# Redesigning a minibinder for UPF0270 protein H744_2c0555

The target is UPF0270 protein H744_2c0555, from Gammaproteobacteria.

Target sequence: MNIPWQDIDPETLTNLIEHFVLREGTDYGERELSLAAKVARVRQQLESGEAVIVYSELHETIDIKSKRQLGHR

Starting minibinder sequence: SNPFAGLSKEERYAEAFRIADEARKRGGSSPEFADLLTNFEVLVSFARHALSNKEIVERFRRRQLGRLEEKIKTGNFSEEEKRVLRLNIEFLKQ

A model of the two together, with the target as the first chain:
């Protein structure tokens, strides 16, 4: 189920992005960047449409998926 | 009792966010609890601002309610965490 990022309060959207980044924070790839920089990158991806917010019933969580992860190029 | 009784709509939203924020700050919670809190906050925000499709909001609310009720029964949560999840359920039931 897709959740338009535009329908989420900006403060709540920031909290969601931070949660996503921290949940993925054991991921080694972005450890050189600050939390704020990682959050800004994800926000830009959402605003450009390169990423979308989804609720996954299978994984029972809200997730942020890129077009690549959704099989789009 | 119901902490949302007697509150205005805006006060209800503020109280729900406050309870979730306090629970997150306590620390020591499972990733599953953190995910449930985040899902709840997104739902509340989406419901508050969804101008165009009440049916999508209602579907999201019903799914989140069912999920919370199931996870309280099956999850590894402290009694304090369960209390917070029950408050989230109370808010969503109206």
């Amino acid at each position: 189920m897709n959740i338009p990022w535009q329908d989420i309060d900006p403060e709540t959207l920031t909290n969601l992005i931070e949660h996503f980044v921290l949940r993925e924070g054991t991921d080694y790839g972005e450890r050189e960047l600050s939390l704020a920089a990682k959050v800004a990158r994800v926000r830009q991806q959402l605003e450009s449409g390169e990423a979308v917010i989804v609720y996954s019933e299978l994984h029972e969580t809200i997730d942020i998926k890129s077009k690549r992860q959704l099989g789009h190029r | 009792s119901n902490p949302f009784a007697g509150l205005s709509k805006e006060e209800r939203y503020a109280e729900a966010f406050r309870i979730a924020d306090e629970a997150r700050k306590r620390g020591g919670s499972s990733p599953e609890f953190a995910d449930l809190l985040t899902n709840f906050e997104v739902l509340v925000s989406f419901a508050r601002h969804a101008l165009s499709n009440k049916e999508i909001v209602e579907r999201f609310r019903r799914r989140q309610l069912g999920r919370l009720e199931e996870k309280i029964k099956t999850g590894n949560f402290s009694e304090e965490e369960k209390r917070v999840l029950r408050l989230n359920i109370e808010f969503l039931k109206q």

All structures and binding effects described here are inferred by computation rather than observed in experiments.

## 1. Positions 34 and 38

Problem: What does p.Ala34Lys/p.Thr38Met, in helix 2, do to the starting binder?

Solution: The design outperforms the start in silico and becomes the parent sequence, the base for further mutations. Binder Met38 keeps threonine's contacts with target Leu16 and His19 and also reaches Asn15, while binder Asp21 gains a hydrogen bond to that asparagine. Binder residue 34 only grazes target His19, before and after. Methionine's longer, flexible side chain plausibly covers this patch better, though the two mutations are not tested separately.

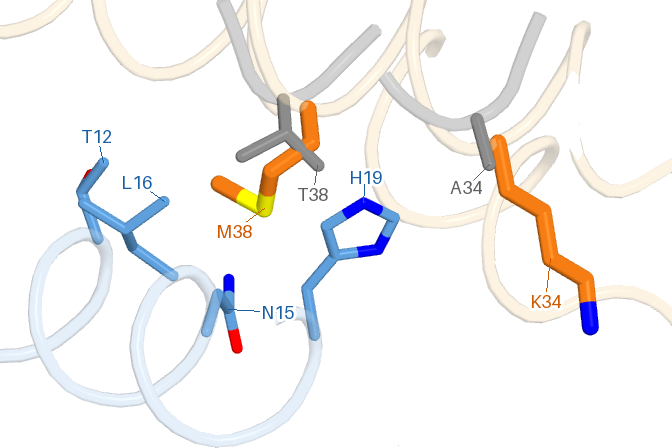
The p.Ala34Lys/p.Thr38Met sites, with old side chains in gray, new ones in orange, and target Thr12, Asn15, Leu16 and His19 in blue. The close-ups each come from a single predicted structure, whose polar contacts are dashed; the text goes by what most predictions agree on, which may be fewer bonds.

## 2. Position 45

Problem: How does p.Ser45Asn, swapping a hydroxyl for an amide in helix 2, compare?

Solution: It ties by the score, so the parent sequence stands. Like serine, binder Asn45 rests against target Ile8 and Thr12 and hydrogen-bonds to the Asp9 backbone. The bond to that aspartate's side chain gives way to packing, apparently an even trade.

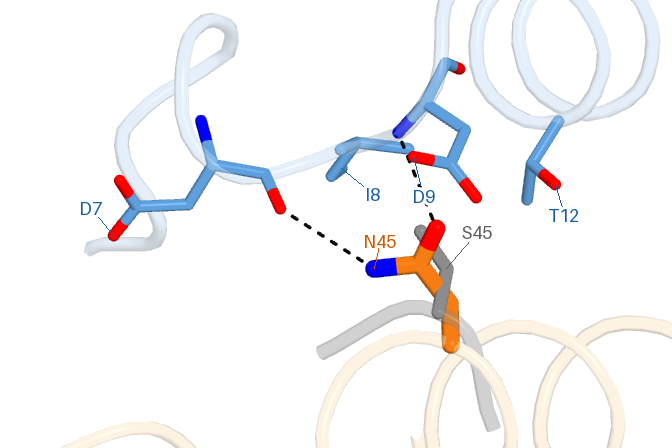
Binder p.Ser45Asn with target Asp7, Ile8, Asp9 and Thr12.

## 3. Position 49

Problem: What follows from p.His49Arg, one turn further along helix 2?

Solution: The modelled interface improves, and Arg49 joins the parent sequence. Binder His49 touches and hydrogen-bonds to target Asp9. Arginine gives up that bond but lies along target Asp7, Ile8 and Asp9, while binder Val42 also gains contact with target Ile8. A long, positive side chain probably suits this acidic stretch, although no salt bridge appears there.

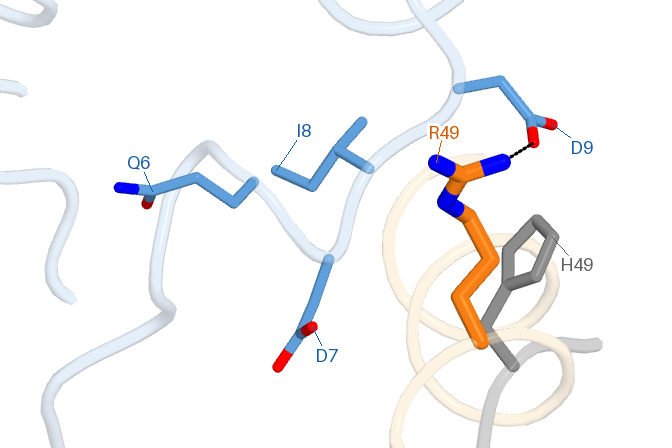
Binder p.His49Arg with target Gln6, Asp7, Ile8 and Asp9.

## 4. Position 39

Problem: Does lengthening a helix 2 amide through p.Asn39Gln matter?

Solution: The design is predicted to bind worse and is dropped. Binder Asn39 hydrogen-bonds to target Thr61 and the Ile62 backbone, whereas glutamine touches both strand residues without bonding. Binder Asp35 also loses its bond to target Thr61. Hydrogen bonds need precise geometry, and the extra methylene may push the amide out of position.

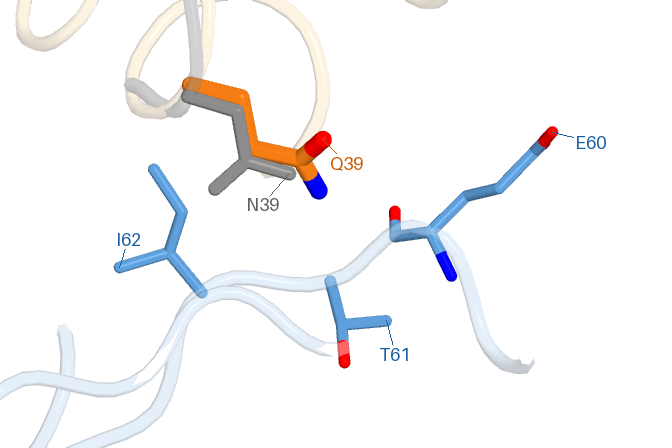
Binder p.Asn39Gln with target Glu60, Thr61 and Ile62.

## 5. Positions 49 and 60

Problem: What happens with p.Arg49Ala/p.Phe60Met, spanning helices 2 and 3?

Solution: The modelled interaction gets weaker, and neither mutation is kept. Binder Ala49 only brushes target Asp7, giving up arginine's coverage of Asp7 through Asp9. Binder Phe60 contacts target Met1, Ile3, Tyr55 and Ile62, of which methionine retains just Ile3. Both mutations remove packing, so either could be responsible.

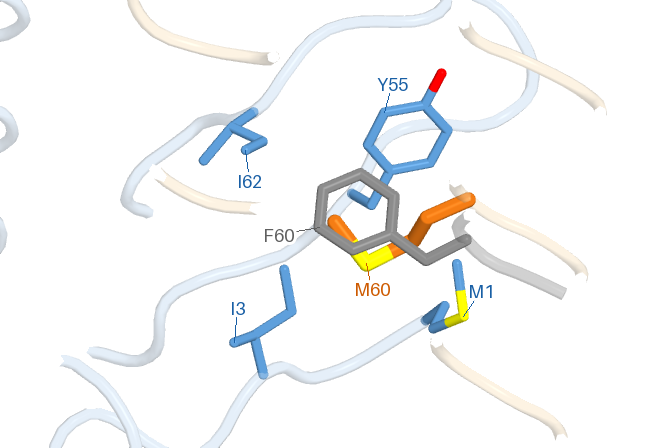
Binder p.Phe60Met with target Met1, Ile3, Tyr55 and Ile62.

## 6. Positions 38 and 49

Problem: How does the helix 2 pair p.Met38Ile/p.Arg49His fare?

Solution: It is inferior by the score, leaving the parent sequence in place. Binder Ile38 meets the same target residues as methionine: Asn15, Leu16 and His19. Binder His49 recovers its hydrogen bond to target Asp9 but lets go of Asp7 and Ile8. Given design 3, the return to histidine likely contributes, while isoleucine's own effect is unresolved.

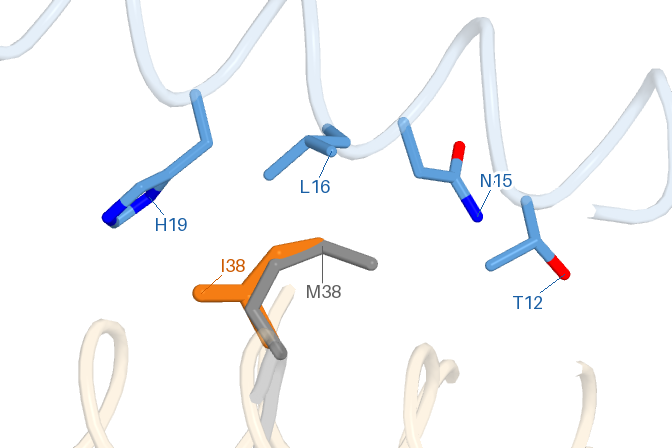
Binder p.Met38Ile with target Thr12, Asn15, Leu16 and His19.

## 7. Position 41

Problem: What does reversing a helix 2 charge with p.Glu41Lys do?

Solution: The design underperforms in silico and is set aside. Binder Lys41 settles against target Thr12, which glutamate hardly reaches, but binder Phe17 loses its contact there. Binder Asp35 and Asn39 lose their hydrogen bonds to target Thr61, while salt bridges form to target Glu60. These mixed changes offer no clear explanation.

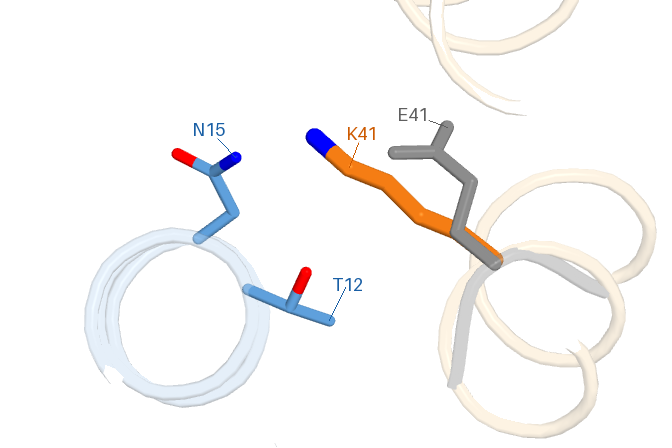
Binder p.Glu41Lys with target Thr12 and Asn15.

## 8. Positions 42 and 45

Problem: What is the effect of p.Val42Phe/p.Ser45Thr, on neighboring turns of helix 2?

Solution: The design is predicted to bind far worse and is discarded. In the parent sequence, binder Val42 nestles among target Ile8, Leu16 and Ile62, and binder Ser45 hydrogen-bonds to target Asp9. The mutant cannot be placed reliably on the target, so its contacts are unknown. Phenylalanine may overfill the hydrophobic site, or threonine's extra methyl may crowd the target loop.

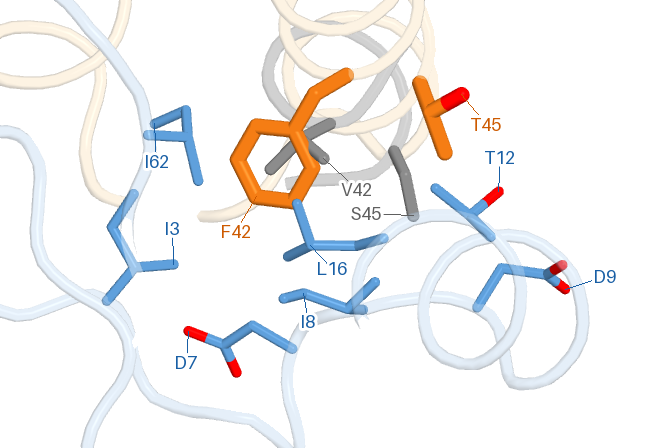
Binder p.Val42Phe/p.Ser45Thr with target residues including Ile8, Asp9, Thr12, Leu16 and Ile62.

## 9. Position 17

Problem: Does the larger ring of p.Phe17Trp, in helix 1, make a difference?

Solution: Predicted binding is about the same, and the parent sequence keeps Phe17. Tryptophan preserves the contact with target Thr12, adds a hydrogen bond to it and reaches target Glu11. Extra contact with this polar patch brings no evident benefit.

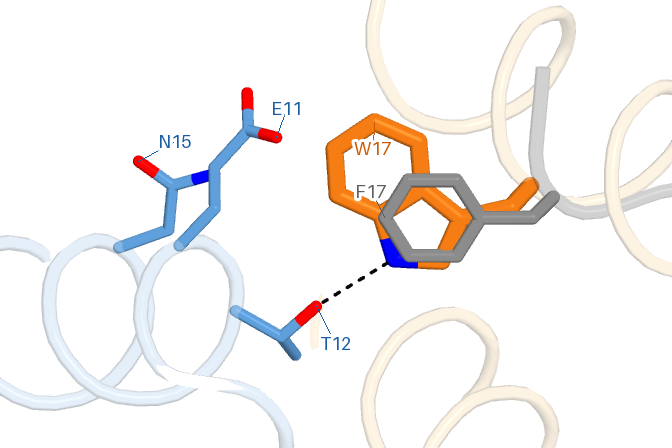
Binder p.Phe17Trp with target Glu11, Thr12 and Asn15.

## 10. Position 39

Problem: How does p.Asn39Leu, a nonpolar replacement of similar size in helix 2, perform?

Solution: The modelled interface deteriorates, so asparagine stays. Binder Leu39 lies against target Tyr55, Glu60 and Ile62, but its side chain cannot reproduce the hydrogen bonds to Thr61 and the Ile62 backbone. Binder Arg63 also loses its salt bridge to target Glu57. Packing seems a poor substitute for polar bonding along this strand.

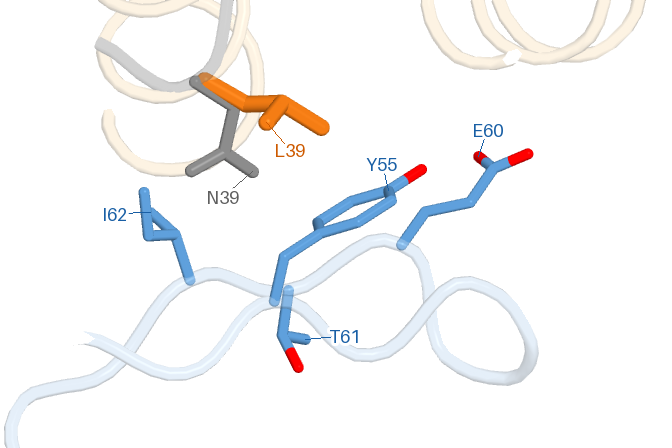
Binder p.Asn39Leu with target Tyr55, Glu60, Thr61 and Ile62.

## 11. Position 34

Problem: What comes of removing a helix 2 charge with p.Lys34Ile?

Solution: The design is level with the parent sequence in silico, and Lys34 remains. Either side chain merely skims target His19. This indifference hints that binder Met38 mattered more in design 1, without proving it.

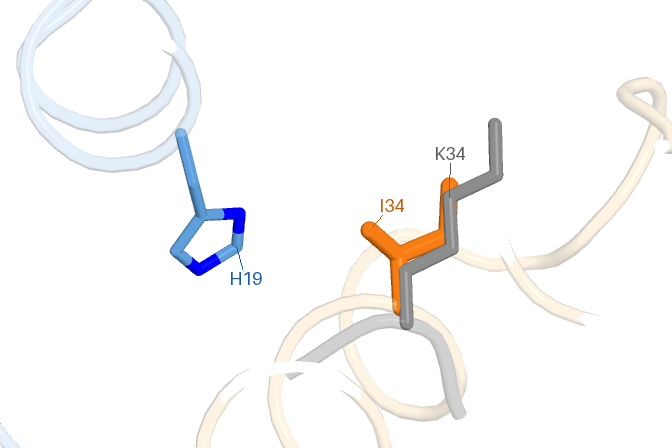
Binder p.Lys34Ile with target His19.

## 12. Position 50

Problem: What does p.Ala50Met do in the loop after helix 2?

Solution: The modelled interaction weakens, and the mutation is left behind. Binder Ala50 lightly touches target Asp7, while methionine finds no consistent partner. Elsewhere, binder Asp35 and Asn39 lose their bonds to target Thr61, and binder Phe60 leaves target Ile3. The cost may be indirect, with the larger loop residue shifting how the binder sits.

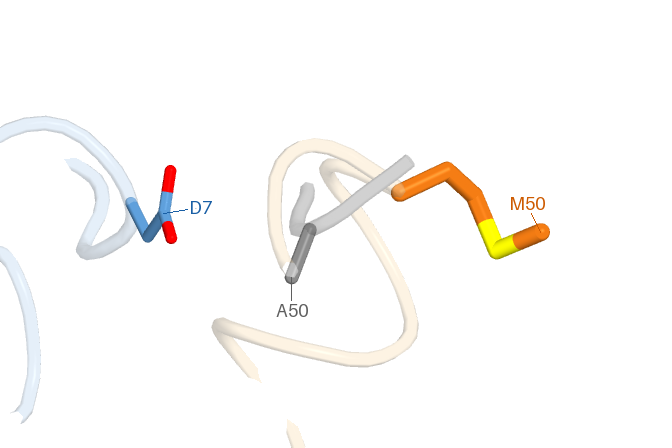
Binder p.Ala50Met with target Asp7.

## 13. Position 39

Problem: How does the binder respond to a smaller helix 2 side chain, p.Asn39Ala?

Solution: It underperforms in silico, and the parent sequence is retained. Binder Ala39 makes only glancing contact with target Ile62, without asparagine's hydrogen bonds to the strand. Glutamine, leucine and alanine all lose those bonds, suggesting that this site needs both a polar group and a particular reach.

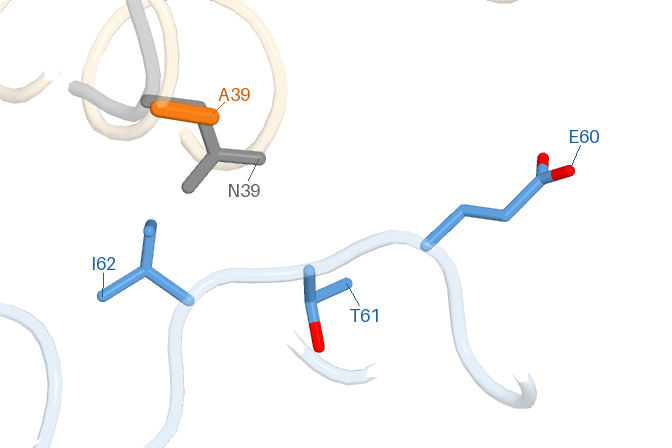
Binder p.Asn39Ala with target Glu60, Thr61 and Ile62.

## 14. Position 67

Problem: What happens when p.Arg67Ser puts a short, neutral side chain in helix 3?

Solution: The design is predicted to bind better and becomes the parent sequence. Binder Arg67 leans on target Glu60 and bonds to its backbone, whereas serine hydrogen-bonds to its side chain. Binder Asn39 now bonds to that backbone instead of target Thr61 and Ile62, and binder Arg59 gains contact with target Met1. The smaller residue may let the binder settle more comfortably against the strand.

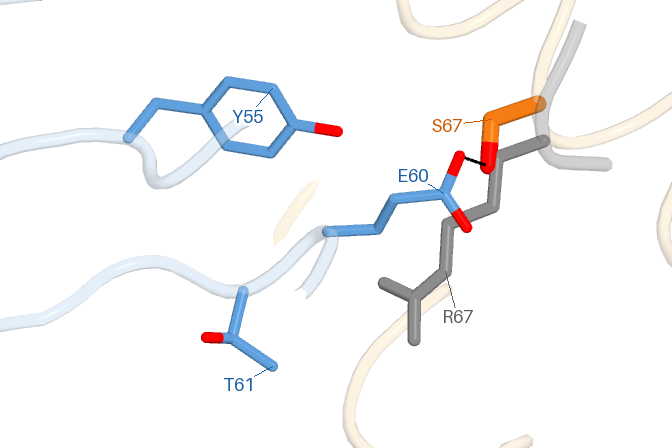
Binder p.Arg67Ser with target Tyr55, Glu60 and Thr61.

## 15. Position 67

Problem: How does p.Ser67Gln compare at the same helix 3 site?

Solution: Glutamine is inferior by the score, so serine stays. Binder Gln67 behaves much like the earlier arginine, resting on target Glu60 and bonding to its backbone rather than its side chain. Binder Gln64 loses both its packing and its hydrogen bond with target Tyr55. Longer side chains seem to fit this corner less well.

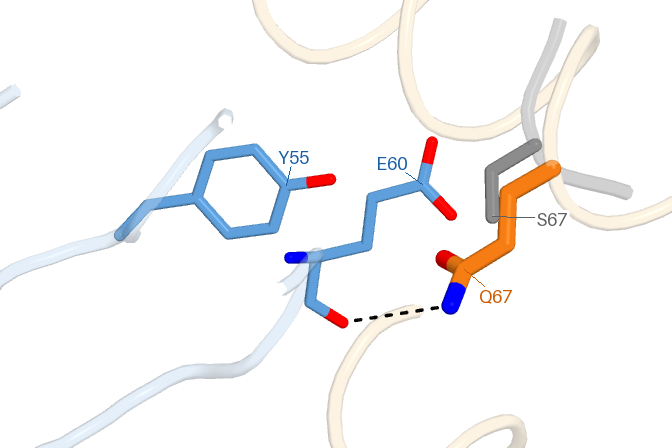
Binder p.Ser67Gln with target Tyr55 and Glu60.

## 16. Positions 45 and 60

Problem: What results from p.Ser45His/p.Phe60Tyr, in helices 2 and 3?

Solution: The modelled interface deteriorates sharply, and both mutations are dropped. Binder His45 hydrogen-bonds to target Thr12 but forfeits serine's bonds to Asp9 and its contact with Ile8. Binder Tyr60 keeps target Met1 and Tyr55 while trading Ile3 for Ile62. A bulky ring beside the target loop or a hydroxyl in the hydrophobic patch could each be costly, and this design cannot separate them.

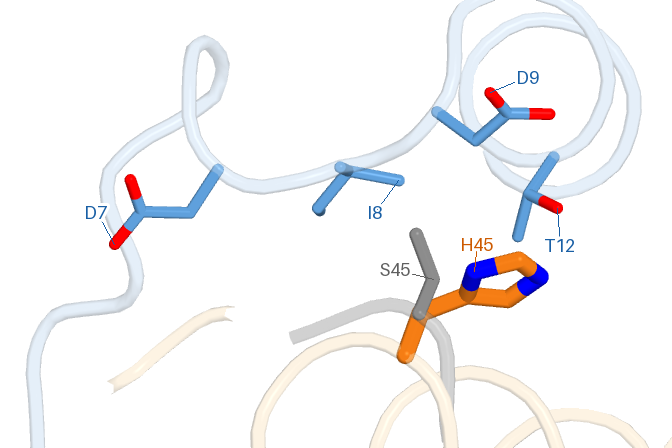
Binder p.Ser45His with target Asp7, Ile8, Asp9 and Thr12.

## 17. Position 56

Problem: Does adding an acid to helix 3 with p.Ile56Glu change anything?

Solution: The modelled interaction holds roughly steady, and the mutation is not adopted. Binder Ile56 scarcely reaches target Met1, and glutamate makes no lasting target contact. There seems to be little at stake for the interface here.

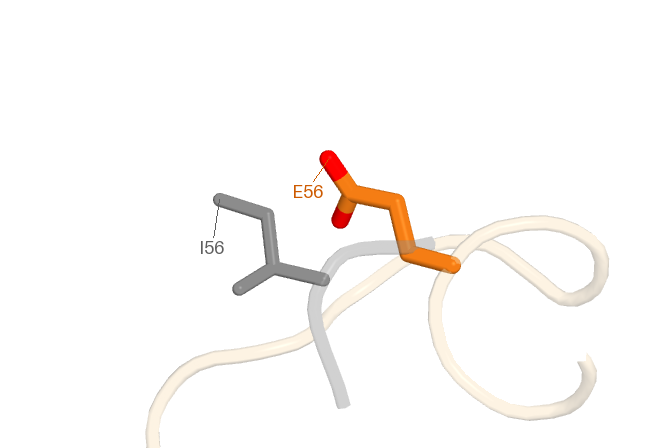
Binder p.Ile56Glu, with the old binder overlaid on the new pose and no target residue near enough to draw.

## 18. Positions 59 and 67

Problem: How does the helix 3 pair p.Arg59Leu/p.Ser67Asp fare?

Solution: It underperforms by a wide margin in silico and is not kept. Binder Leu59 touches target Met1, as arginine does. Binder Asp67 replaces serine's hydrogen bond to target Glu60 with a close approach of negative charges. It also bonds to target Tyr55, which loses its contacts with binder Gln64. Repulsion is a plausible cause, though a contribution from leucine cannot be excluded.

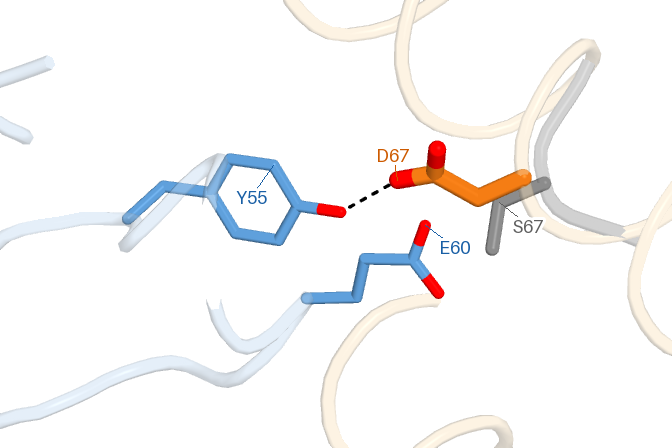
Binder p.Ser67Asp with target Tyr55 and Glu60.

## The resulting binder

The best overall is design 14, which carries p.Ala34Lys/p.Thr38Met/p.His49Arg/p.Arg67Ser. It is predicted to bind far better than the start, and its interface is modelled with confidence.

Final sequence: SNPFAGLSKEERYAEAFRIADEARKRGGSSPEFKDLLMNFEVLVSFARRALSNKEIVERFRRRQLGSLEEKIKTGNFSEEEKRVLRLNIEFLKQ

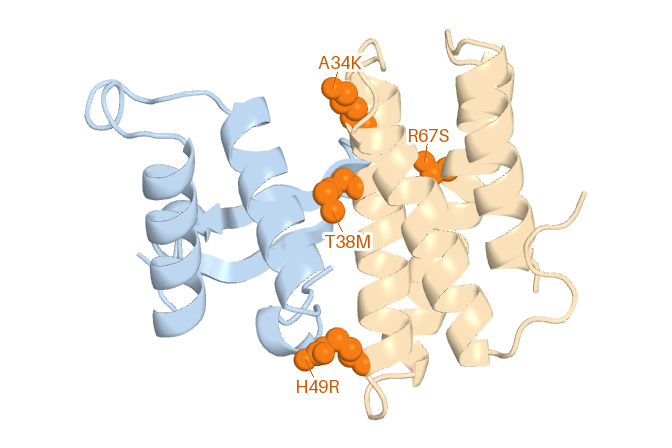
The whole final complex, with the target in pale blue, the binder in pale orange and side chains that differ from the start as orange spheres.

## What this target wants from a binder

The predictions favor a hydrophobic center supplied by binder helices 2 and 3. Flexible Met38 covers target Asn15, Leu16 and His19, and compact binder Val42 sits among target Ile8, Leu16 and Ile62. Aromatic rings cover the target's N-terminal region: binder Phe46 meets target Ile3, Pro4 and Asp7, and binder Phe60 meets target Met1, Ile3 and Tyr55.

Around that center, they favor polar side chains of the appropriate length. Single mutations support a long arginine at binder position 49 beside the target's acidic Asp7 to Asp9 stretch, asparagine at binder position 39 to bond with the target strand, and a small serine at binder position 67 facing target Glu60. Binder position 45 accepts serine or asparagine, both of which bond to the target Asp9 backbone. Binder Asp35 and Arg63 form salt bridges to target Arg23 and Glu57 respectively, though they, like binder Phe46, are never mutated. The single swaps at binder positions 17, 34 and 56 make little predicted difference.

On the binder, the predictions disfavor glutamine, leucine or alanine at 39, lysine at 41, methionine at 50 and long side chains at 67. More tentatively, because the evidence comes from paired mutations, they argue against bulky rings at 42 or 45, replacing binder Phe60, and placing an acid at 67 next to target Glu60.